Client: The target is a STAS-like domain-containing protein from Flavobacterium.

Target sequence: MNVKMLSFGSSLSSRLKGREVFNIIKPDVLASDLLVLDFEGINLMTLSFGTELFDSLNYNGKENIEIINANQKIESIIKFCMTNLKPVLA

Starting minibinder: SLREEIARLEREVAGLQAQVAEKDPPGRAREVNGDVARTNREALQKLAANGSLSEAQKMRIFIEHLQLTIGNLQDVLAENEAEEAAAN

The two are predicted to dock like this:
Amino acid sequence: MNVKMLSFGSSLSSRLKGREVFNIIKPDVLASDLLVLDFEGINLMTLSFGTELFDSLNYNGKENIEIINANQKIESIIKFCMTNLKPVLA
Amino acid sequence: SLREEIARLEREVAGLQAQVAEKDPPGRAREVNGDVARTNREALQKLAANGSLSEAQKMRIFIEHLQLTIGNLQDVLAENEAEEAAAN
Repeated sequence: MNVKMLSFGSSLSSRLKGREVFNIIKPDVLASDLLVLDFEGINLMTLSFGTELFDSLNYNGKENIEIINANQKIESIIKFCMTNLKPVLA
Repeated sequence: SLREEIARLEREVAGLQAQVAEKDPPGRAREVNGDVARTNREALQKLAANGSLSEAQKMRIFIEHLQLTIGNLQDVLAENEAEEAAAN
């Protein structure tokens, strides 16, 4: 499953946008083994967007996620969301 | 100390939030600042629930969280200024 994040806009800047993106991609993402998120053309991603999206993916059991074409700033936010602030799943 | 660094970063976040509230359209400013407040609260909740981290480790992670928040607020302010310039 390959998702072009640019199809949602070049600025990924709100928690609600993160929720909308997850809801749109959820059926196809959960039906596939590998999720590839393509950040080509994305100028801005906020921590609020990133935490909402990656928390939703993690909460739904998605583990195989690959990030491509992210700039340094966006990659730093993604790494932080995926490693340091994962939801606690009891 | 780590607590002093957190306090300093929190003051910087508050200052940037005030600029967002002053410079951005009110609805957008409320959404941006509300997202920051919610994301901070959720980050603290996640850290408090993680029993495998020491208090110093939790504070270092929250410092990084605040640093990323500052960068995001600065980027939002810069994006709004660029959009206003393009509209003129």

Consultant: All structures and effects on binding discussed here are computed, not measured.

Client: What happens with E31S, A43S, E64R and L68Q in the binder?

Consultant: Predicted binding is much weaker, and the binder sits differently. On helix 3, L68 packs against target L47 and F80, whereas polar Q68 finds no lasting partner. On helix 2, S43 loses alanine's contact with target L85, and S31 loses a faint touch. R64 leaves target F80 for D55, N84 and K86. Lost hydrophobic packing is a plausible cause, though no mutation is isolated.

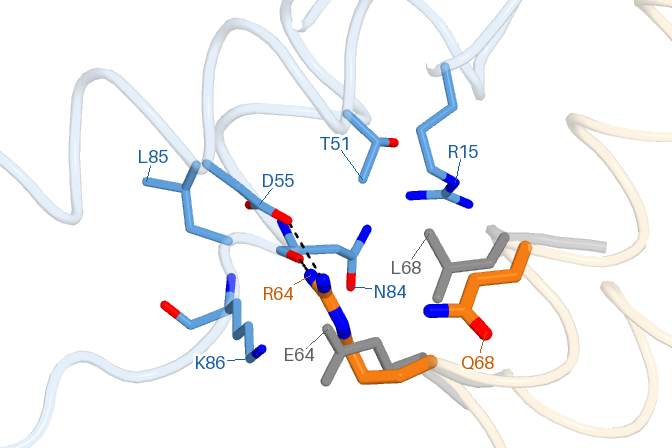
E64R and L68Q near target D55, N84 and K86, with old side chains gray, new ones orange and target residues blue. The close-ups each come from a single predicted structure, whose polar contacts are dashed; the text goes by what most predictions agree on, which may be fewer bonds.

Client: And I61M, E64V and E79D?

Consultant: This mutant has much weaker predicted binding than the start. V64 still packs on target F80, but flexible M61 only grazes the ring that I61 rests against. The shorter D79 loses the hydrogen bond to target S11, and binder A43 and K46 let go of target L85.

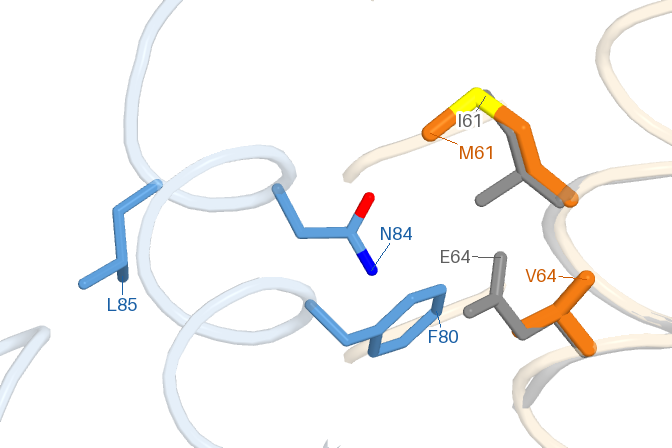
I61M and E64V beside target F80, N84 and L85.

Client: What about E64R with V76I?

Consultant: Predicted binding is stronger, making this the best design so far, and both mutations carry forward. Arginine's long carbon stretch packs on target F80, as glutamate's did. The larger I76 brushes target T46 as well as L44. Binder D35 gains a backbone hydrogen bond with target S48, while A43 and K46 loosen around target L85. These modest shifts leave the gain unexplained, but E64R evidently need not be harmful.

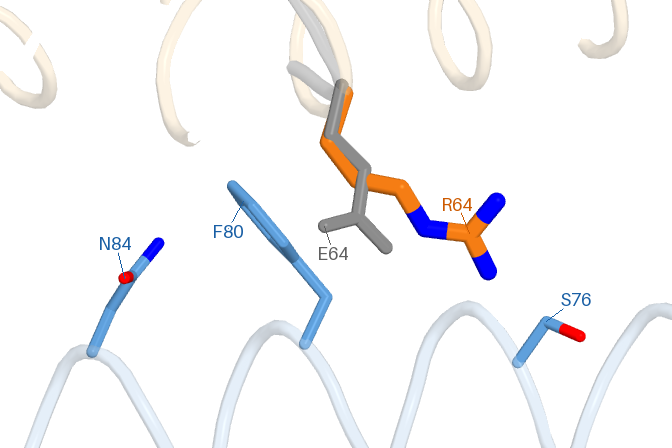
E64R beside target S76, F80 and N84.

Client: How does adding E10M, R38Q, H65F and N72D work out?

Consultant: Predicted binding is about the same, so none is kept. Q38 still packs on target R15 without arginine's like charge, and F65 covers target L47 and F80 as histidine does. D72 keeps the hydrogen bond to the target's L47 backbone but loses the one to M45. Position 10, on helix 1, stays off the interface. The swaps may be individually tolerated, or their effects may cancel.

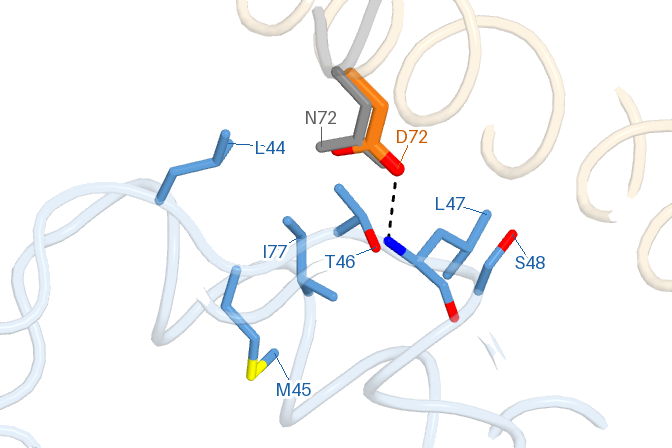
N72D beside target M45, T46 and L47.

Client: What do E4R, Q57E and N72S do?

Consultant: They give stronger predicted binding, and all join the best design so far. Positions 4 and 57 have no lasting target contact before or after. S72 gives up asparagine's bond to the target's M45 backbone, but still bonds to the L47 backbone and packs on T46. Binder T39 gains contacts with target R15 and T51, and I76 settles on target T46, though D35 leaves target S48. The smaller serine may let the helices seat better, but it cannot take sole credit.

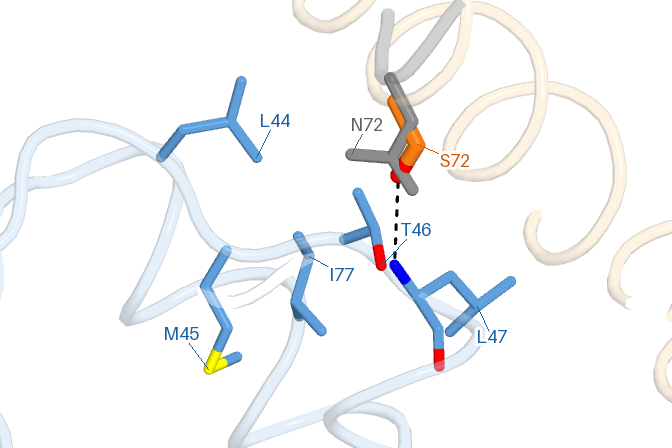
N72S beside target M45, T46 and L47.

Client: Suppose R38G and S72G go in.

Consultant: Binding is predicted to be much weaker, with no reliable placement of the binder. Glycine removes both R38's packing on target R15 and the S72 hydroxyl beside the target's L47 backbone. It also tends to destabilize helices, and here it enters both that face the target.

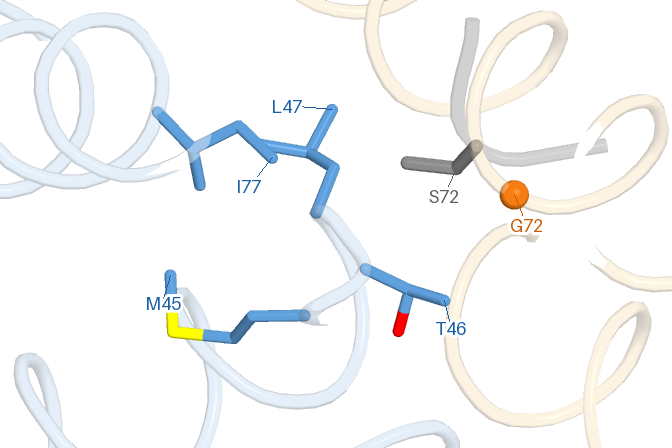
S72G near target T46 and L47.

Client: How about E42A, L47I and E79R?

Consultant: Much weaker predicted binding follows, and the docking is uncertain, so only the old contacts offer clues. Alanine cannot make E42's salt bridge to target R15. Binder L47 packs on target L85, where isoleucine's branching may fit differently. R79 reverses the charge of a glutamate that bonds to target S11 and lies against L44.

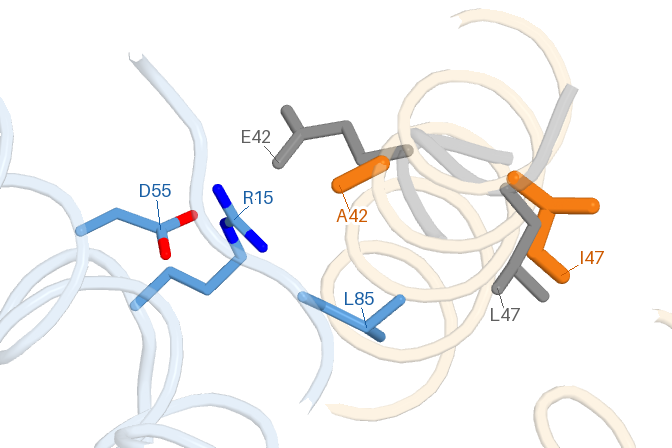
E42A and L47I near target R15, D55 and L85.

Client: What is the result of D35Q, A43D and S72N?

Consultant: Predicted binding is far weaker. The binder shifts, and none of the new residues holds the target. D35's hydrogen bond to the target's R15 backbone goes, as do S72's contacts, and D43 puts a charge where alanine skimmed hydrophobic target L85. Earlier designs accommodate N72, so I suspect the other mutations more.

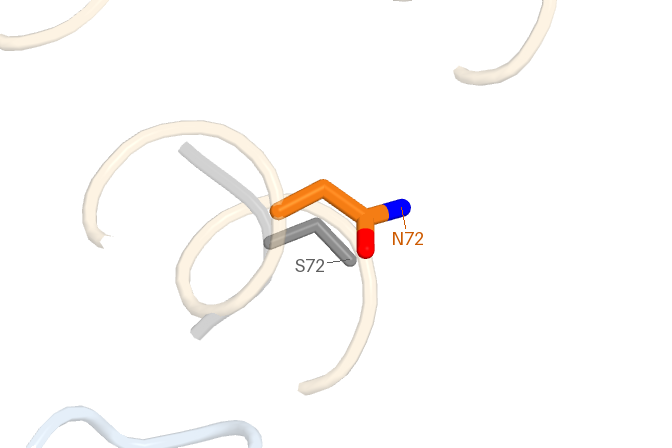
Close-up of binder mutation S72N.

Client: And E31R, S72A, D75S and E79T together?

Consultant: The mutant has no dependable pose, and its predicted binding is much weaker. On helix 3, these mutations remove S72's hydroxyl, D75's salt bridge to target K73 and the glutamate reaching target S11. D75 and E79 also pack on target L44, which shorter side chains may miss. E31 only skims target S14 and L16, so R31's part is unclear.

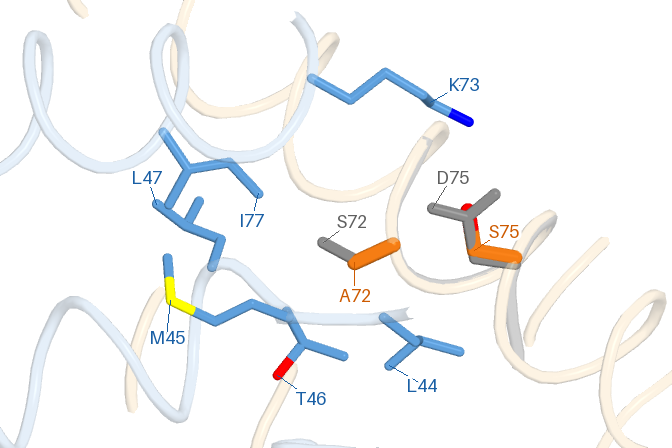
S72A and D75S near target L44, T46, L47 and K73.

Client: What comes of R28Y, R38W and L68V?

Consultant: Predicted binding is much weaker, in a changed pose. L68 nestles among target L47, I77 and F80, while the shorter V68 holds none of them. Bulky W38 hardly meets target R15, and Y28 loses arginine's slight touch on target S13. As with glutamine earlier, the result suggests that position 68 needs both hydrophobicity and leucine's reach.

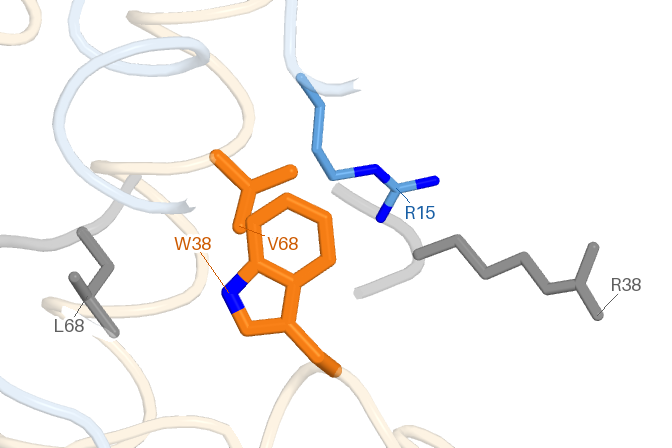
L68V and R38W, with target R15.

Client: What about E12Q, Q19E, D24V and N40T?

Consultant: With these, predicted binding is stronger, and all carry into the best design so far. They lie on helix 1, a loop and helix 2, and none steadily touches the target before or after. Elsewhere, binder R28 gains a hydrogen bond to the target's S13 backbone, E31 packs on target S14, and D35 regains target S48. An indirect effect on helix 2 is possible, but the contacts do not show how it would arise.

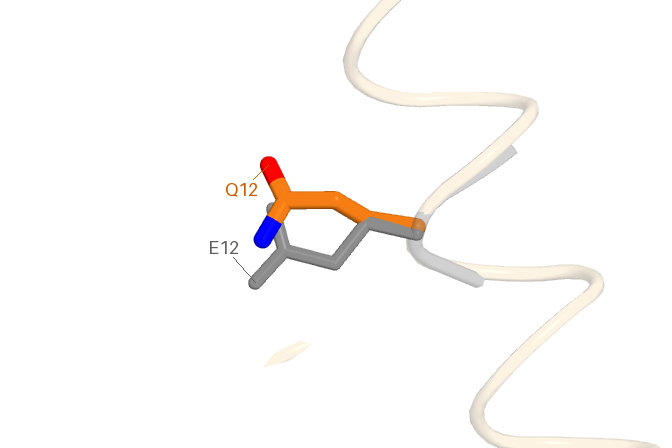
Close-up of binder mutation E12Q.

Client: How do E31Y and D35E fare?

Consultant: They leave predicted binding much weaker and the binder's position unresolved. E31 packs on target S14, where tyrosine may be too bulky. D35 bonds to the target's R15 backbone and packs on R15 and S48. Glutamate keeps the charge but is longer, so precise reach may matter here.

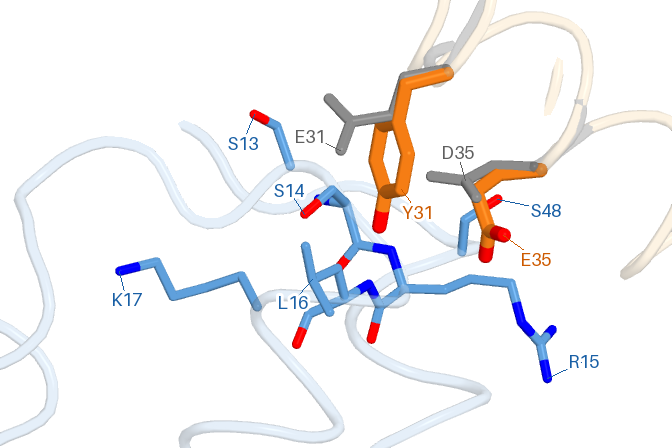
D35E and E31Y near target S14, R15, L16 and S48.

Client: And E42Q, T69W and S72L?

Consultant: Binding is expected to be much weaker, and no convincing pose emerges. Q42 lacks the charge for the salt bridge to target R15. T69 just touches target L47 and S72 bonds to its backbone, so tryptophan and leucine could crowd that spot while removing the bonding hydroxyl.

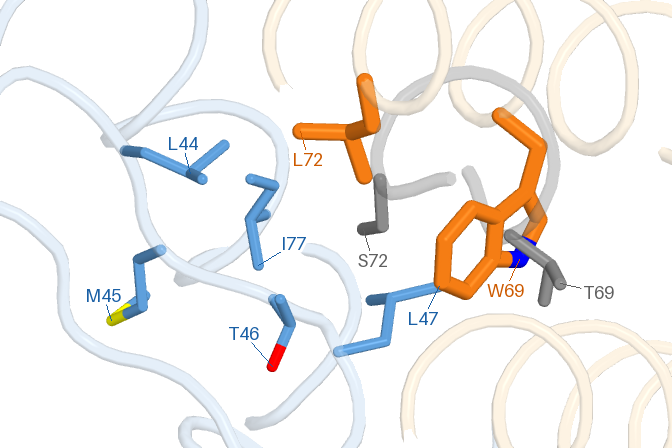
S72L and T69W near target T46, L47 and I77.

Client: What happens with D35S, L47F, L68K and E79D?

Consultant: Predicted binding is far weaker, with the docking left in doubt. K68 brings a charge to the position facing target L47, I77 and F80, a likely penalty. S35 drops the carboxylate near target R15, D79 shortens the reach toward target S11, and binder F47 adds bulk where leucine meets target L85. Any of these could contribute.

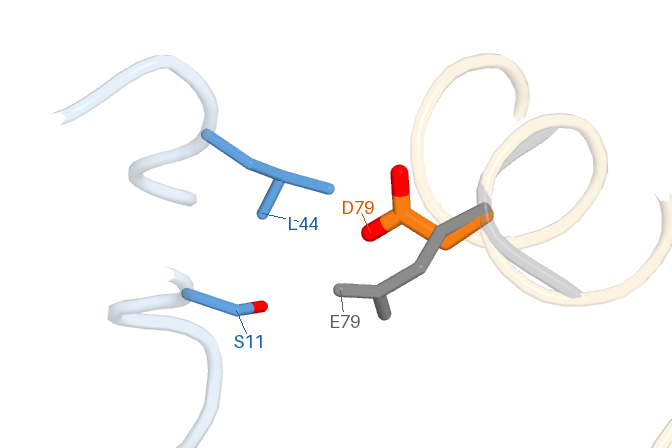
E79D near target S11 and L44.

Client: How about R38N, E42W, Q45M and S72M?

Consultant: The prediction is much weaker binding, without a trustworthy pose. R38 and E42 both engage target R15, and the replacements shorten the former and strip the latter's charge. M72 puts a long nonpolar chain where serine bonds to the target backbone. Q45 has no lasting target contact to lose.

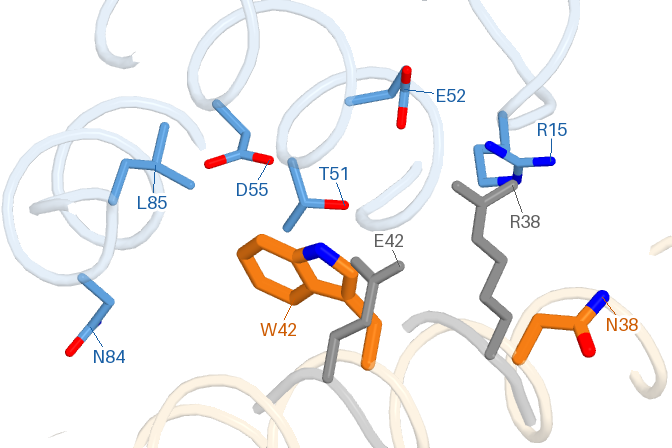
E42W and R38N near target R15, E52 and D55.

Client: What do R28Y, R64N, S72N and E79S give?

Consultant: Predicted binding is weaker. Y28 still bonds to target S13 but loses arginine's hold on its backbone, and S79 reaches neither target S11 nor L44. N64 keeps packing on target F80. N72 regains the bond to the target's M45 backbone, yet binder T39 loses its bond to target R15 and I76 leaves target T46. This partly reverses the shifts seen when S72 arrived, hinting that serine seats better.

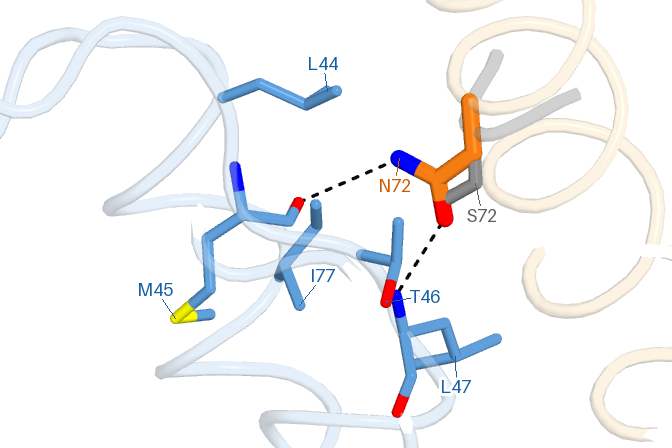
S72N beside target M45, T46 and L47.

Client: And T39D, K46M and H65E?

Consultant: Much weaker binding is predicted, and the binder finds no clear placement. T39 bonds to target R15 and S48 and packs on T51, a setting that may not suit aspartate. M46 cannot make lysine's salt bridge to target D55. E65 puts a charge where histidine packs on target L47 and F80, surfaces that accommodated phenylalanine earlier.

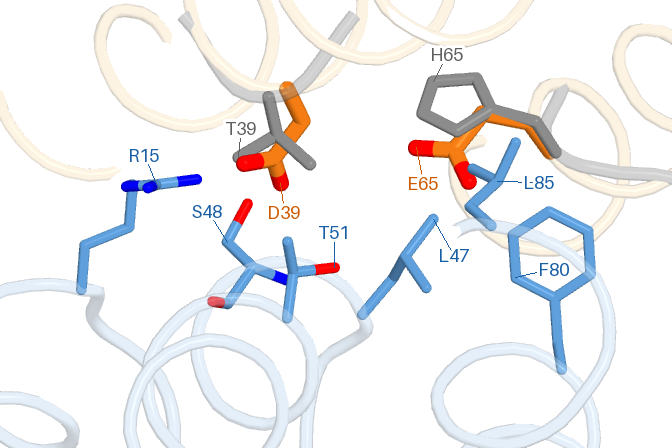
T39D and H65E near target R15, S48, L47 and F80.

Client: What about T39Y with E42Y?

Consultant: For this mutant, predicted binding is weaker. Y39 packs on target R15, S48 and T51 and bonds to E52, while Y42 packs on target T51 and D55 and bonds to D55. However, T39's original hydrogen bonds disappear, along with the salt bridges from E42 to target R15 and K46 to target D55. The new aromatic packing apparently does not repay those losses.

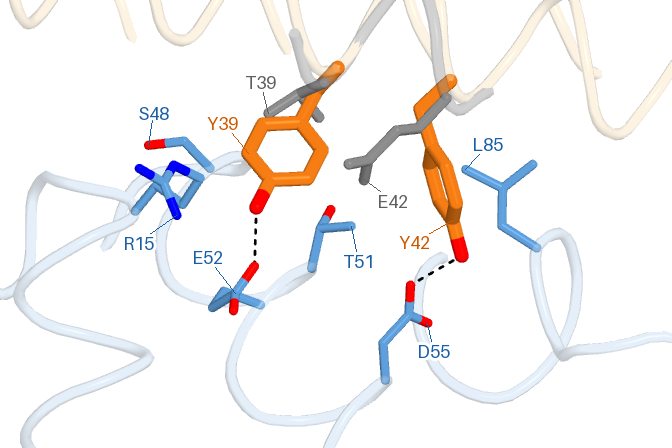
T39Y and E42Y beside target R15, T51, E52 and D55.

Client: Which design is best overall, and what does this target want?

Consultant: The best combines E4R, E12Q, Q19E, D24V, N40T, Q57E, E64R, N72S and V76I. Its predicted binding is much stronger than the start's, and its modelled interface is confident.

Final sequence: SLRREIARLERQVAGLQAEVAEKVPPGRAREVNGDVARTTREALQKLAANGSLSEAEKMRIFIRHLQLTIGSLQDILAENEAEEAAAN

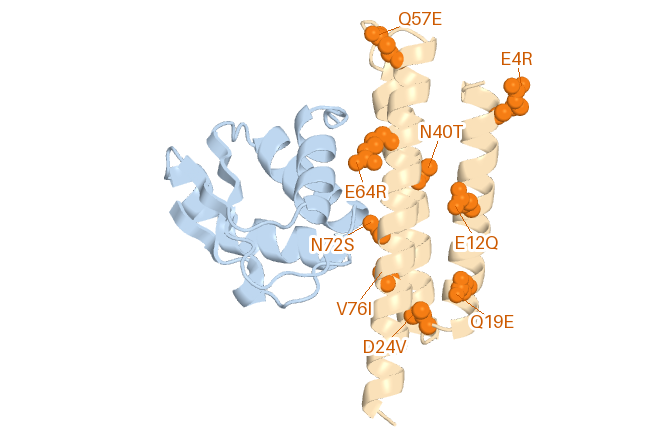
The whole final complex, with the target pale blue, the binder pale orange and side chains that differ from the start as orange spheres.

Consultant: Since every mutant combines mutations, the preferences at single positions are inferences. On helix 3, the predictions favor covering target L47, I77 and F80 with binder L68, flanked by I61, a ring at 65 and R64. They favor a small hydrogen-bonding residue at 72, against the target's L47 backbone, with I76 on target T46. Binder D75 pairs with target K73, and E79 has the length to reach target S11.

On helix 2, they favor a polar network around target R15, formed by binder D35, T39 and E42, with R38 packing alongside. Binder R28 and E31 hold target S13 and S14. K46 pairs with target D55 and, together with binder L47, packs on target L85.

The predictions argue against shorter or polar residues at 68, charge at 65, glycine in the contact helices, bulk at 69 or 72, replacing D35 or E79, and trading the salt bridges for aromatic packing.